# Substitutions in a minibinder against a Sphingobacteriales rhodanese

The target is a rhodanese from Sphingobacteriales.

Target sequence: MERNSEPITFVIIDVRERIEFQTFNIGGQNIPLGILLKDPEELEDLKNKEVIVICQHGLRSETARRFLLMKGFKNVRNLHGGILALRKLNY

Starting binder sequence: SPREAISADKERTLRDLGGLVKEMLDKKKGKKLSKKEENMVQFYKDMVPELNRRHDEFMREHQ

This is the structural model for those sequences.
């Protein structure tokens, strides 16, 4: 439940498969890359927001980033190094 | 292993993109592509070397 007076200006999209997300995630929405590439209507509301795409190694999310930019999204960023890099910080 | 996992990610990604392009081309049945369709084909073509480059960089860094 979010506060209704201040909109969140960015969203996280995790483009890994459902099982990967369920095993470990840092929040956001889980939209597997194969589904995202079919350009589902629910993504239209995100075109004017800052979107951060993530995946395990950065390959799927870089693909998603470039795809979304091609489709007219205004601000899309890839989490450098993906989930793998985040887990290295917990050594 | 991390090396096997990133190779599988690359192959899955290329398969997803290639499947999308193939479905689009199948629907056109050889007819002229629109500009948007041409952009999608070019996107796929551009992503192949980029994914290979990133895979190779990962392999060098993770031996």

All structures and binding effects described here are computed predictions, not measurements.

## Isoleucine 6 to tyrosine

Changing binder isoleucine 6 to tyrosine is predicted to be strongly favorable for binding. Ile6, in the first helix, rests against target His57 and Leu59, and Tyr6 keeps both partners, while binder Arg12 gains contact with target Arg60. The broad aromatic ring probably covers this patch better than a branched aliphatic chain does. This mutant becomes the parent sequence.

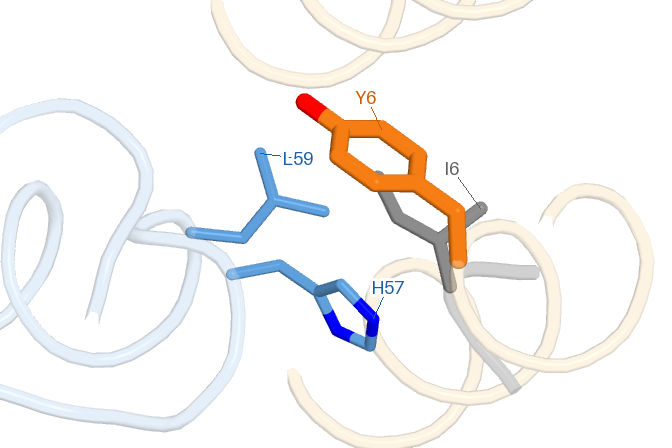
Isoleucine 6 to tyrosine, with the old side chain in gray, the new one in orange, and target His57 and Leu59 in blue. Here and below, any dashes link polar atoms that lie close in one sampled model; a bond that most other predictions lack is treated as absent in the text.

## Arginine 54 to glutamate

According to the prediction, arginine 54 to glutamate makes the binder much worse at holding the target. Arg54, in the second helix, lies against target Leu59 and forms a salt bridge with target Glu62. Glu54 only grazes Leu59. It is shorter, and its negative charge is probably unwelcome beside Glu62. The parent sequence keeps Arg54.

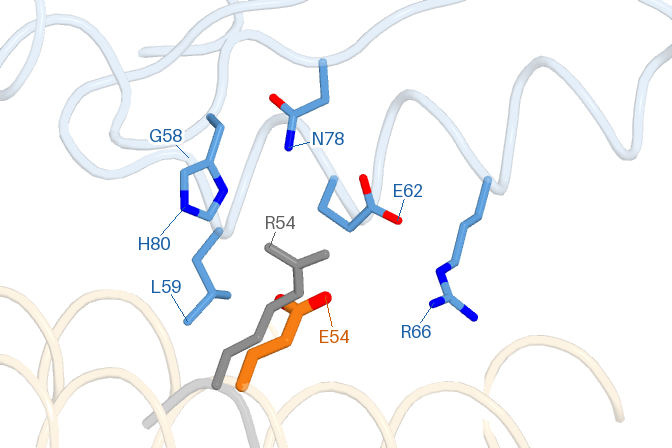
Arginine 54 to glutamate, with target residues including Leu59, Glu62 and Arg66.

## Methionine 47 to leucine

With methionine 47 changed to leucine, the modelled interaction is severely undermined. Met47, in the binder's second helix, sits against target Thr63 and Arg66. The mutant cannot be placed reliably on the target, so there are no new contacts to read. Both residues are hydrophobic, which suggests that methionine's flexible, unbranched shape matters. Met47 stays.

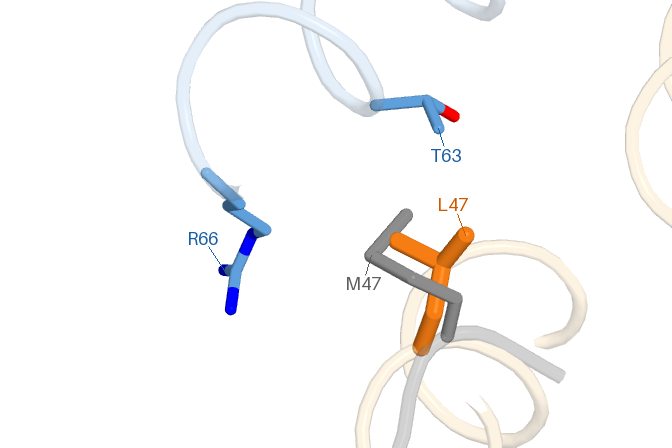
Methionine 47 to leucine, with target Thr63 and Arg66.

## Arginine 12 to glutamate and arginine 54 to histidine

Following the substitutions of arginine 12 to glutamate and arginine 54 to histidine, the complex shows greatly impaired predicted binding. In the parent sequence, Arg12 touches target Arg60 despite their like charges, and Arg54 engages target Leu59 and Glu62. The mutant has no dependable bound structure, and the loss cannot be assigned to either substitution. Neither is kept.

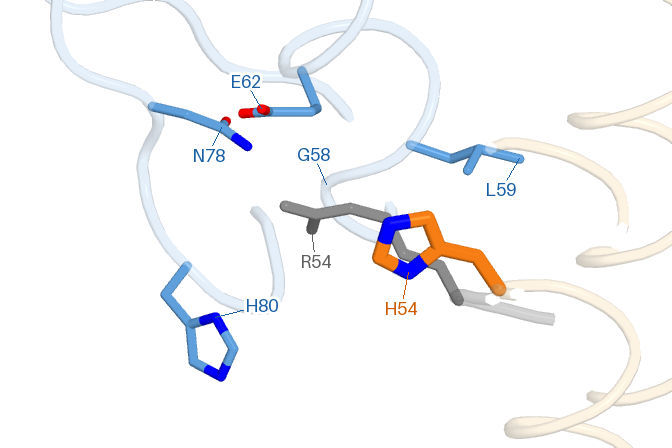
Arginine 54 to histidine, with target residues including Leu59 and Glu62.

## Glutamate 50 to aspartate

The model estimates that glutamate 50 to aspartate diminishes binding. Glu50, in the second helix, both lies along target Arg66 and forms a salt bridge with it. Asp50 keeps the bridge but loses the packing, presumably because it is one methylene shorter. Binder Arg12 also loses its contact with target Arg60. The parent sequence retains Glu50.

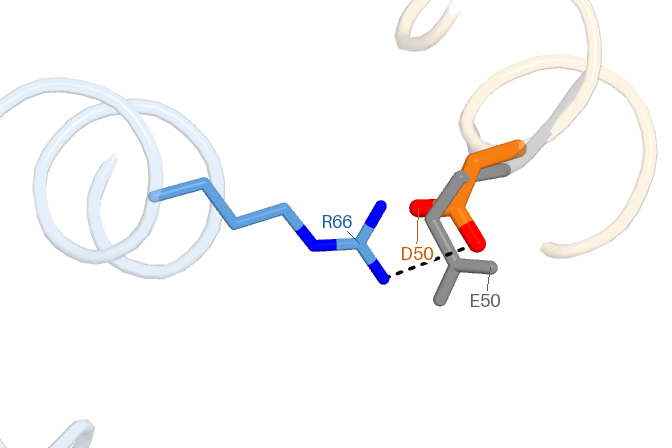
Glutamate 50 to aspartate, with target Arg66.

## Methionine 47 to asparagine

Methionine 47 to asparagine is computed to be highly unfavorable for binding. A short, polar amide replaces the chain that reaches target Thr63 and Arg66, and no trustworthy complex emerges. Taken with the leucine mutant, this suggests that the site needs length and flexibility as well as a nonpolar surface. Met47 again stays.

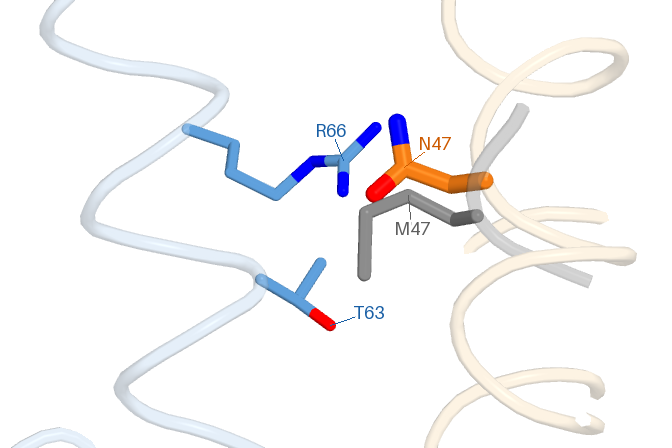
Methionine 47 to asparagine, with target Thr63 and Arg66.

## Asparagine 39 to glutamate and leucine 51 to phenylalanine

The prediction is that asparagine 39 to glutamate and leucine 51 to phenylalanine leave the binder far worse at holding the target. Both lie in the second helix. Asn39 only brushes target Met70, whereas Glu39 forms a salt bridge with target Lys71. Leu51 sits against target Leu59, but Phe51 makes only glancing contact with that residue and target Thr63.

Elsewhere, binder Thr13 shifts from target Thr63 to Arg60, and binder Glu50 comes near the like-charged target Glu62. The bulky ring may be displacing the helices, although neither substitution is tested alone. Both are dropped.

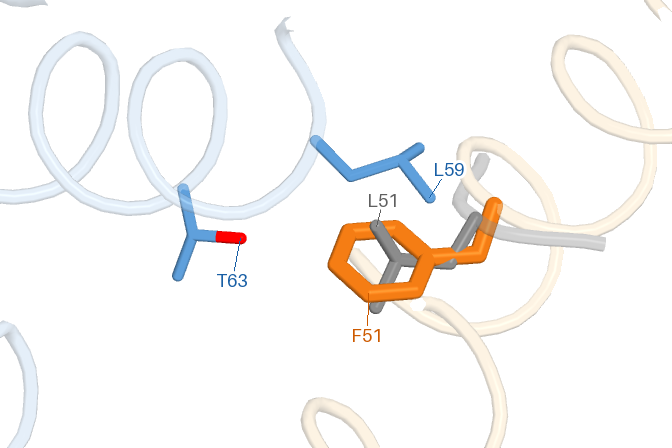
Leucine 51 to phenylalanine, with target Leu59 and Thr63.

## Leucine 17 to phenylalanine

Due to the substitution of leucine 17 to phenylalanine, the predicted interaction is badly undermined. Leu17, in the first helix, makes a hydrophobic contact with target Leu37. The mutant's position on the target is uncertain, so it is only an inference that the larger, rigid ring does not fit. Leu17 is retained.

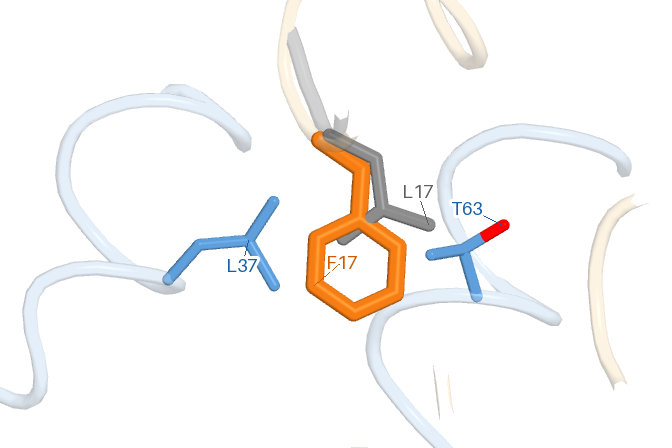
Leucine 17 to phenylalanine, with target Leu37 and Thr63.

## Lysine 10 to arginine and phenylalanine 43 to glutamine

After lysine 10 to arginine and phenylalanine 43 to glutamine, the modelled complex shows sharply impaired binding. Binder Lys10 hardly reaches target Leu59, while Phe43, in the second helix, nestles among target Thr63, Arg66, Phe67 and Met70. The mutant yields no reliable binding geometry. Losing the ring is the likelier cause, but this pair does not isolate it. The parent sequence is unchanged.

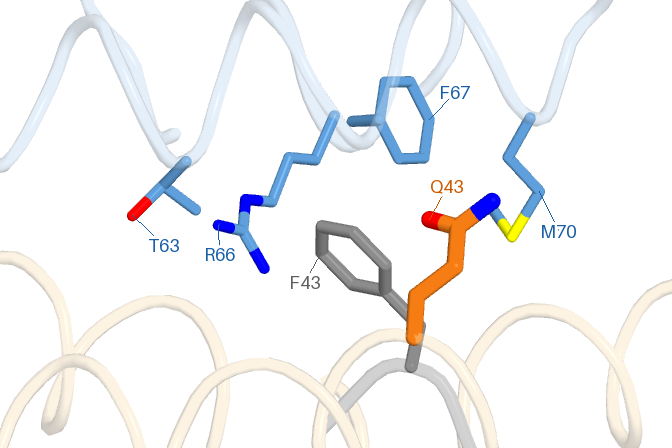
Phenylalanine 43 to glutamine, overlaid on the parent's pose, with target Thr63, Arg66, Phe67 and Met70.

## Phenylalanine 43 to histidine

By the model's estimate, phenylalanine 43 to histidine greatly diminishes binding. Again the binder cannot be positioned with confidence, and here a single substitution is responsible. Histidine is aromatic but smaller and more polar, so it is probably a poor partner for target Phe67 and Met70. Phe43 stays.

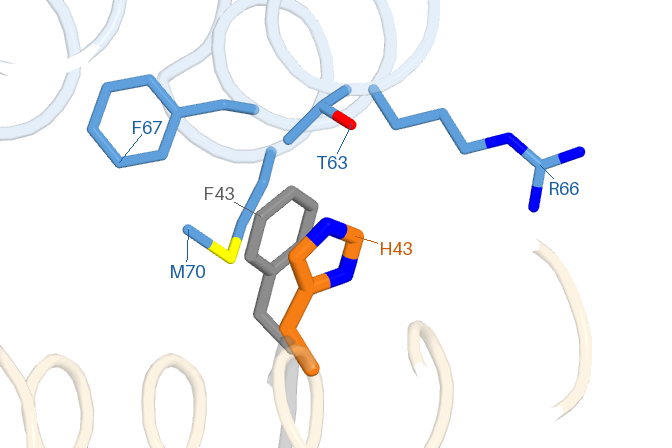
Phenylalanine 43 to histidine, overlaid on the parent's pose, with target Thr63, Arg66, Phe67 and Met70.

## Aspartate 16 to isoleucine

Aspartate 16 to isoleucine is favorable for predicted binding. Asp16, in the first helix, touches target Gly34 and holds its negative charge close to target Glu17. Ile16 instead meets target Leu33, and binder Thr13 gains contact with target Arg60. Relief of charge repulsion and the new hydrophobic contact may both contribute. This mutant becomes the parent sequence.

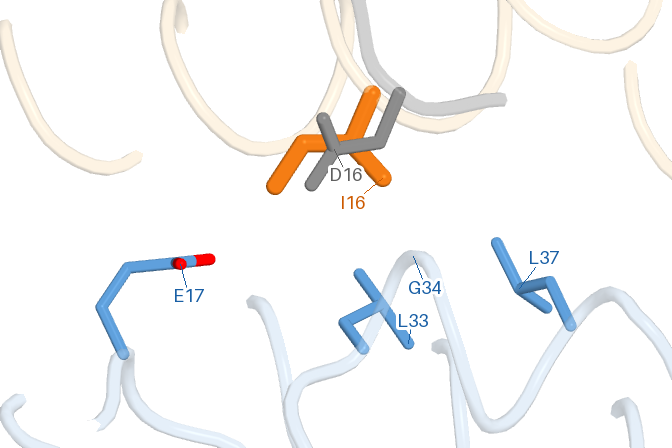
Aspartate 16 to isoleucine, with target Glu17, Leu33, Gly34 and Leu37.

## Leucine 20 to valine and lysine 36 to glutamate

According to the prediction, leucine 20 to valine and lysine 36 to glutamate make the binder better at holding the target. Val20, in the first helix, keeps leucine's contacts with target Leu37 and Lys38. In the second helix, Lys36 sits near the like-charged target Lys71, and Glu36 removes that mismatch while making only slight contact.

Binder Glu23 also gains a salt bridge with target Lys38, perhaps because valine leaves more room. Better charge matching is a plausible explanation, but the credit belongs to the pair. Both enter the parent sequence.

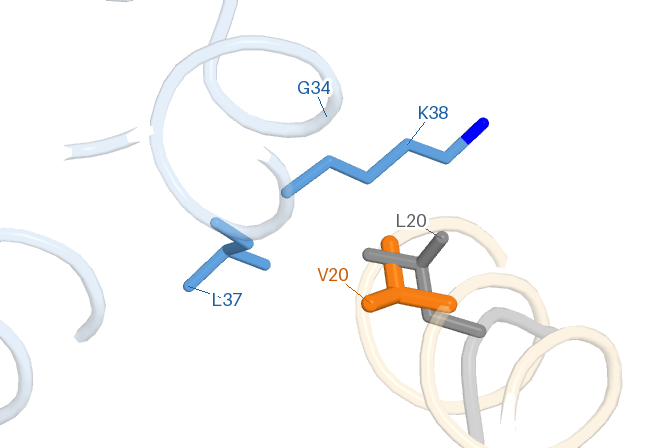
Leucine 20 to valine, with target Gly34, Leu37 and Lys38.

## Arginine 54 to methionine

With arginine 54 changed to methionine, the computed interaction is essentially undisturbed. Met54 still lies against target Leu59 and Glu62. It gives up the salt bridge to Glu62, but also removes a positive charge near target Arg66, and these effects may offset each other. Set beside the glutamate mutant, this suggests that a long chain that packs well matters more than the bridge. The parent sequence keeps Arg54.

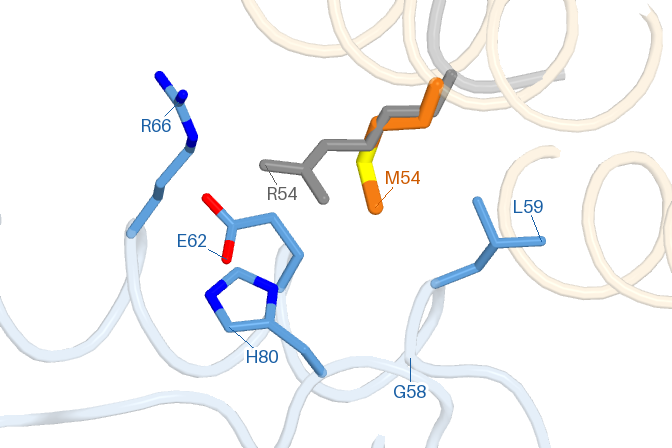
Arginine 54 to methionine, with target residues including Leu59, Glu62 and Arg66.

## Tyrosine 6 to valine and arginine 12 to valine

Following tyrosine 6 to valine and arginine 12 to valine, predicted binding is heavily impaired. Val6 still touches target His57 but no longer reaches Leu59. Arg12, which in the current parent sequence forms a salt bridge with target Glu20 and touches target Arg60, gives way to a valine with no lasting contact. Binder Asp9 moves against Leu59 and loses its hydrogen bond to His57. Either shortened side chain could be responsible, and neither is kept.

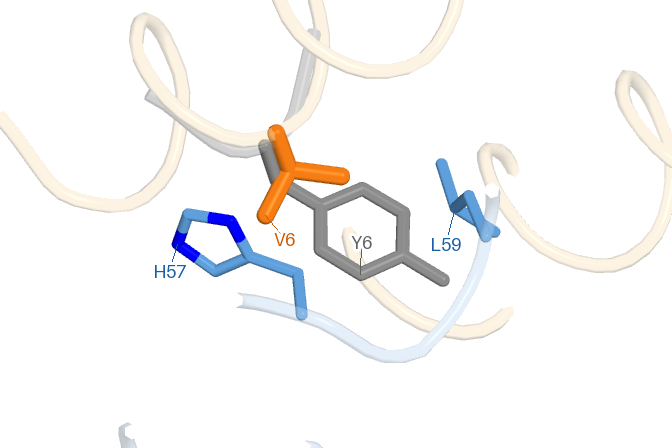
Tyrosine 6 to valine, with target His57 and Leu59.

## Glutamate 23 to aspartate and phenylalanine 43 to glutamine

The model estimates that glutamate 23 to aspartate and phenylalanine 43 to glutamine strongly diminish binding. Asp23 preserves the salt bridge with target Lys38. Gln43 hydrogen-bonds to the backbone of target Thr63 and still touches Arg66 and Phe67, but loses the ring's packing against Thr63 and Met70.

New contacts from binder Leu17 to target Thr63 and from binder Asn39 to target Met70 do not make up the difference. Position 43 is the probable cause, though it is not changed alone. Both substitutions are dropped.

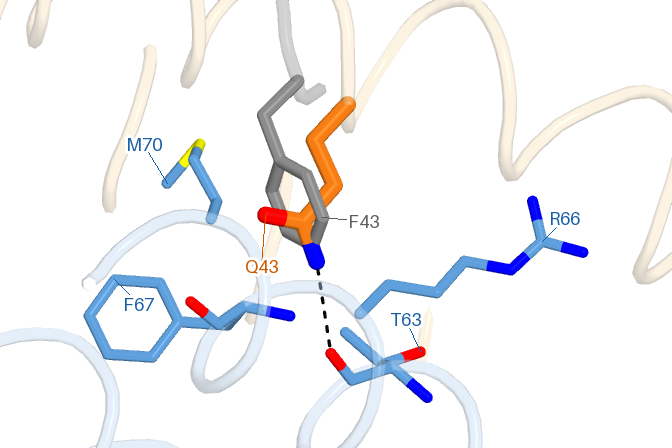
Phenylalanine 43 to glutamine, with target Thr63, Arg66, Phe67 and Met70.

## Alanine 5 to aspartate

Alanine 5 to aspartate has no appreciable effect on predicted binding. Near the start of the first helix, both Ala5 and Asp5 only skim target His57. The position seems too peripheral for the added charge to matter. The parent sequence keeps Ala5.

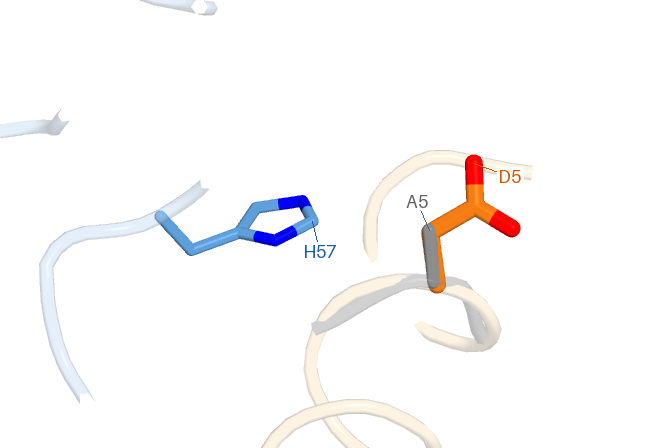
Alanine 5 to aspartate, with target His57.

## Phenylalanine 43 to glutamine and arginine 54 to lysine

In the prediction, phenylalanine 43 to glutamine and arginine 54 to lysine make the binder much worse at holding the target. Gln43 again trades packing against target Thr63 and Met70 for a backbone hydrogen bond. Lys54 stays against target Leu59 but loses Glu62, despite keeping a positive charge, and binder Val20 loses contact with target Lys38. The result fits the other Phe43 mutants, although the lysine may add to the loss. Neither is carried forward.

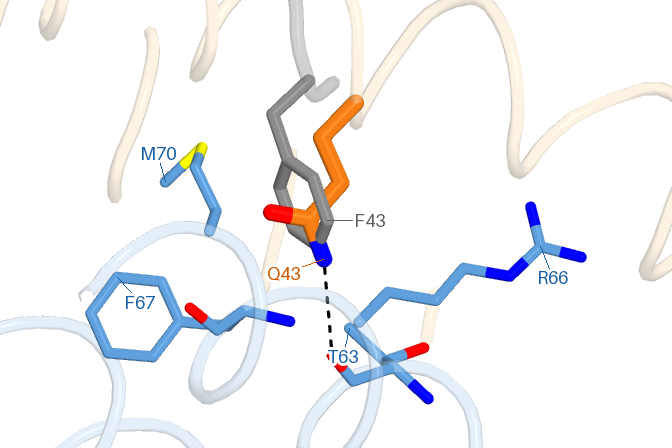
Phenylalanine 43 to glutamine, shown beside target Thr63, Arg66, Phe67 and Met70.

## Alanine 8 to arginine

Alanine 8 to arginine leaves the modelled interaction about as it is. Neither residue at this first-helix position makes a persistent contact with the target, which probably explains why a much larger, charged side chain is tolerated. The parent sequence keeps Ala8.

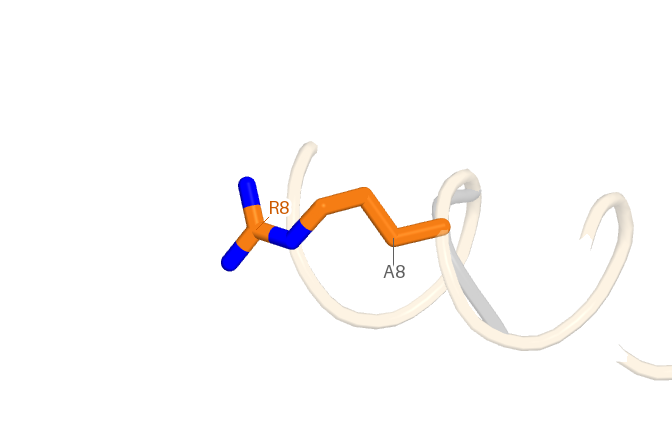
Alanine 8 to arginine, with no target residue near enough to be drawn.

## The resulting design and what the predictions favor

The best design carries isoleucine 6 to tyrosine, aspartate 16 to isoleucine, leucine 20 to valine and lysine 36 to glutamate. It is predicted to bind far better than the starting sequence, and its interface is modelled with confidence.

Final binder sequence: SPREAYSADKERTLRILGGVVKEMLDKKKGKKLSKEEENMVQFYKDMVPELNRRHDEFMREHQ

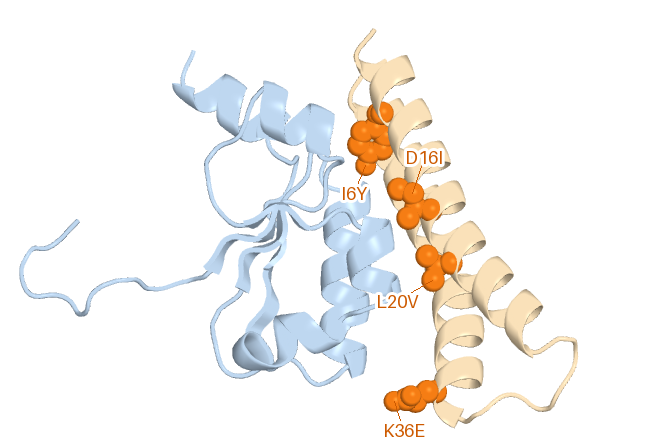
The whole final complex, with the target in pale blue, the binder in pale orange, and side chains that differ from the start as orange spheres.

On the binder's first helix, the predictions favor tyrosine at position 6 against target His57 and Leu59, and aliphatic side chains at 16, 17 and 20 along target Leu33, Leu37 and Lys38. Salt bridges accompany these contacts, from binder Asp9, Arg12 and Glu23 to target Arg60, Glu20 and Lys38, respectively, though their individual contributions are untested.

On the second helix, they favor phenylalanine at 43 beside target Phe67 and Met70, methionine at 47 across target Thr63 and Arg66, and the full reach of glutamate at 50 toward Arg66. Binder Leu51 covers target Leu59, and position 54 is best served by a long side chain that meets both Leu59 and Glu62, either arginine or methionine. Binder positions 5 and 8 tolerate the charged residues tried.

The predictions argue against polar replacements for binder Phe43, shorter side chains at 47 and 50, and a bulky ring at 17 or, less certainly, at 51. They also favor avoiding an acid at 16 or 54, near target Glu17 and Glu62, and possibly a lysine at 36, near target Lys71.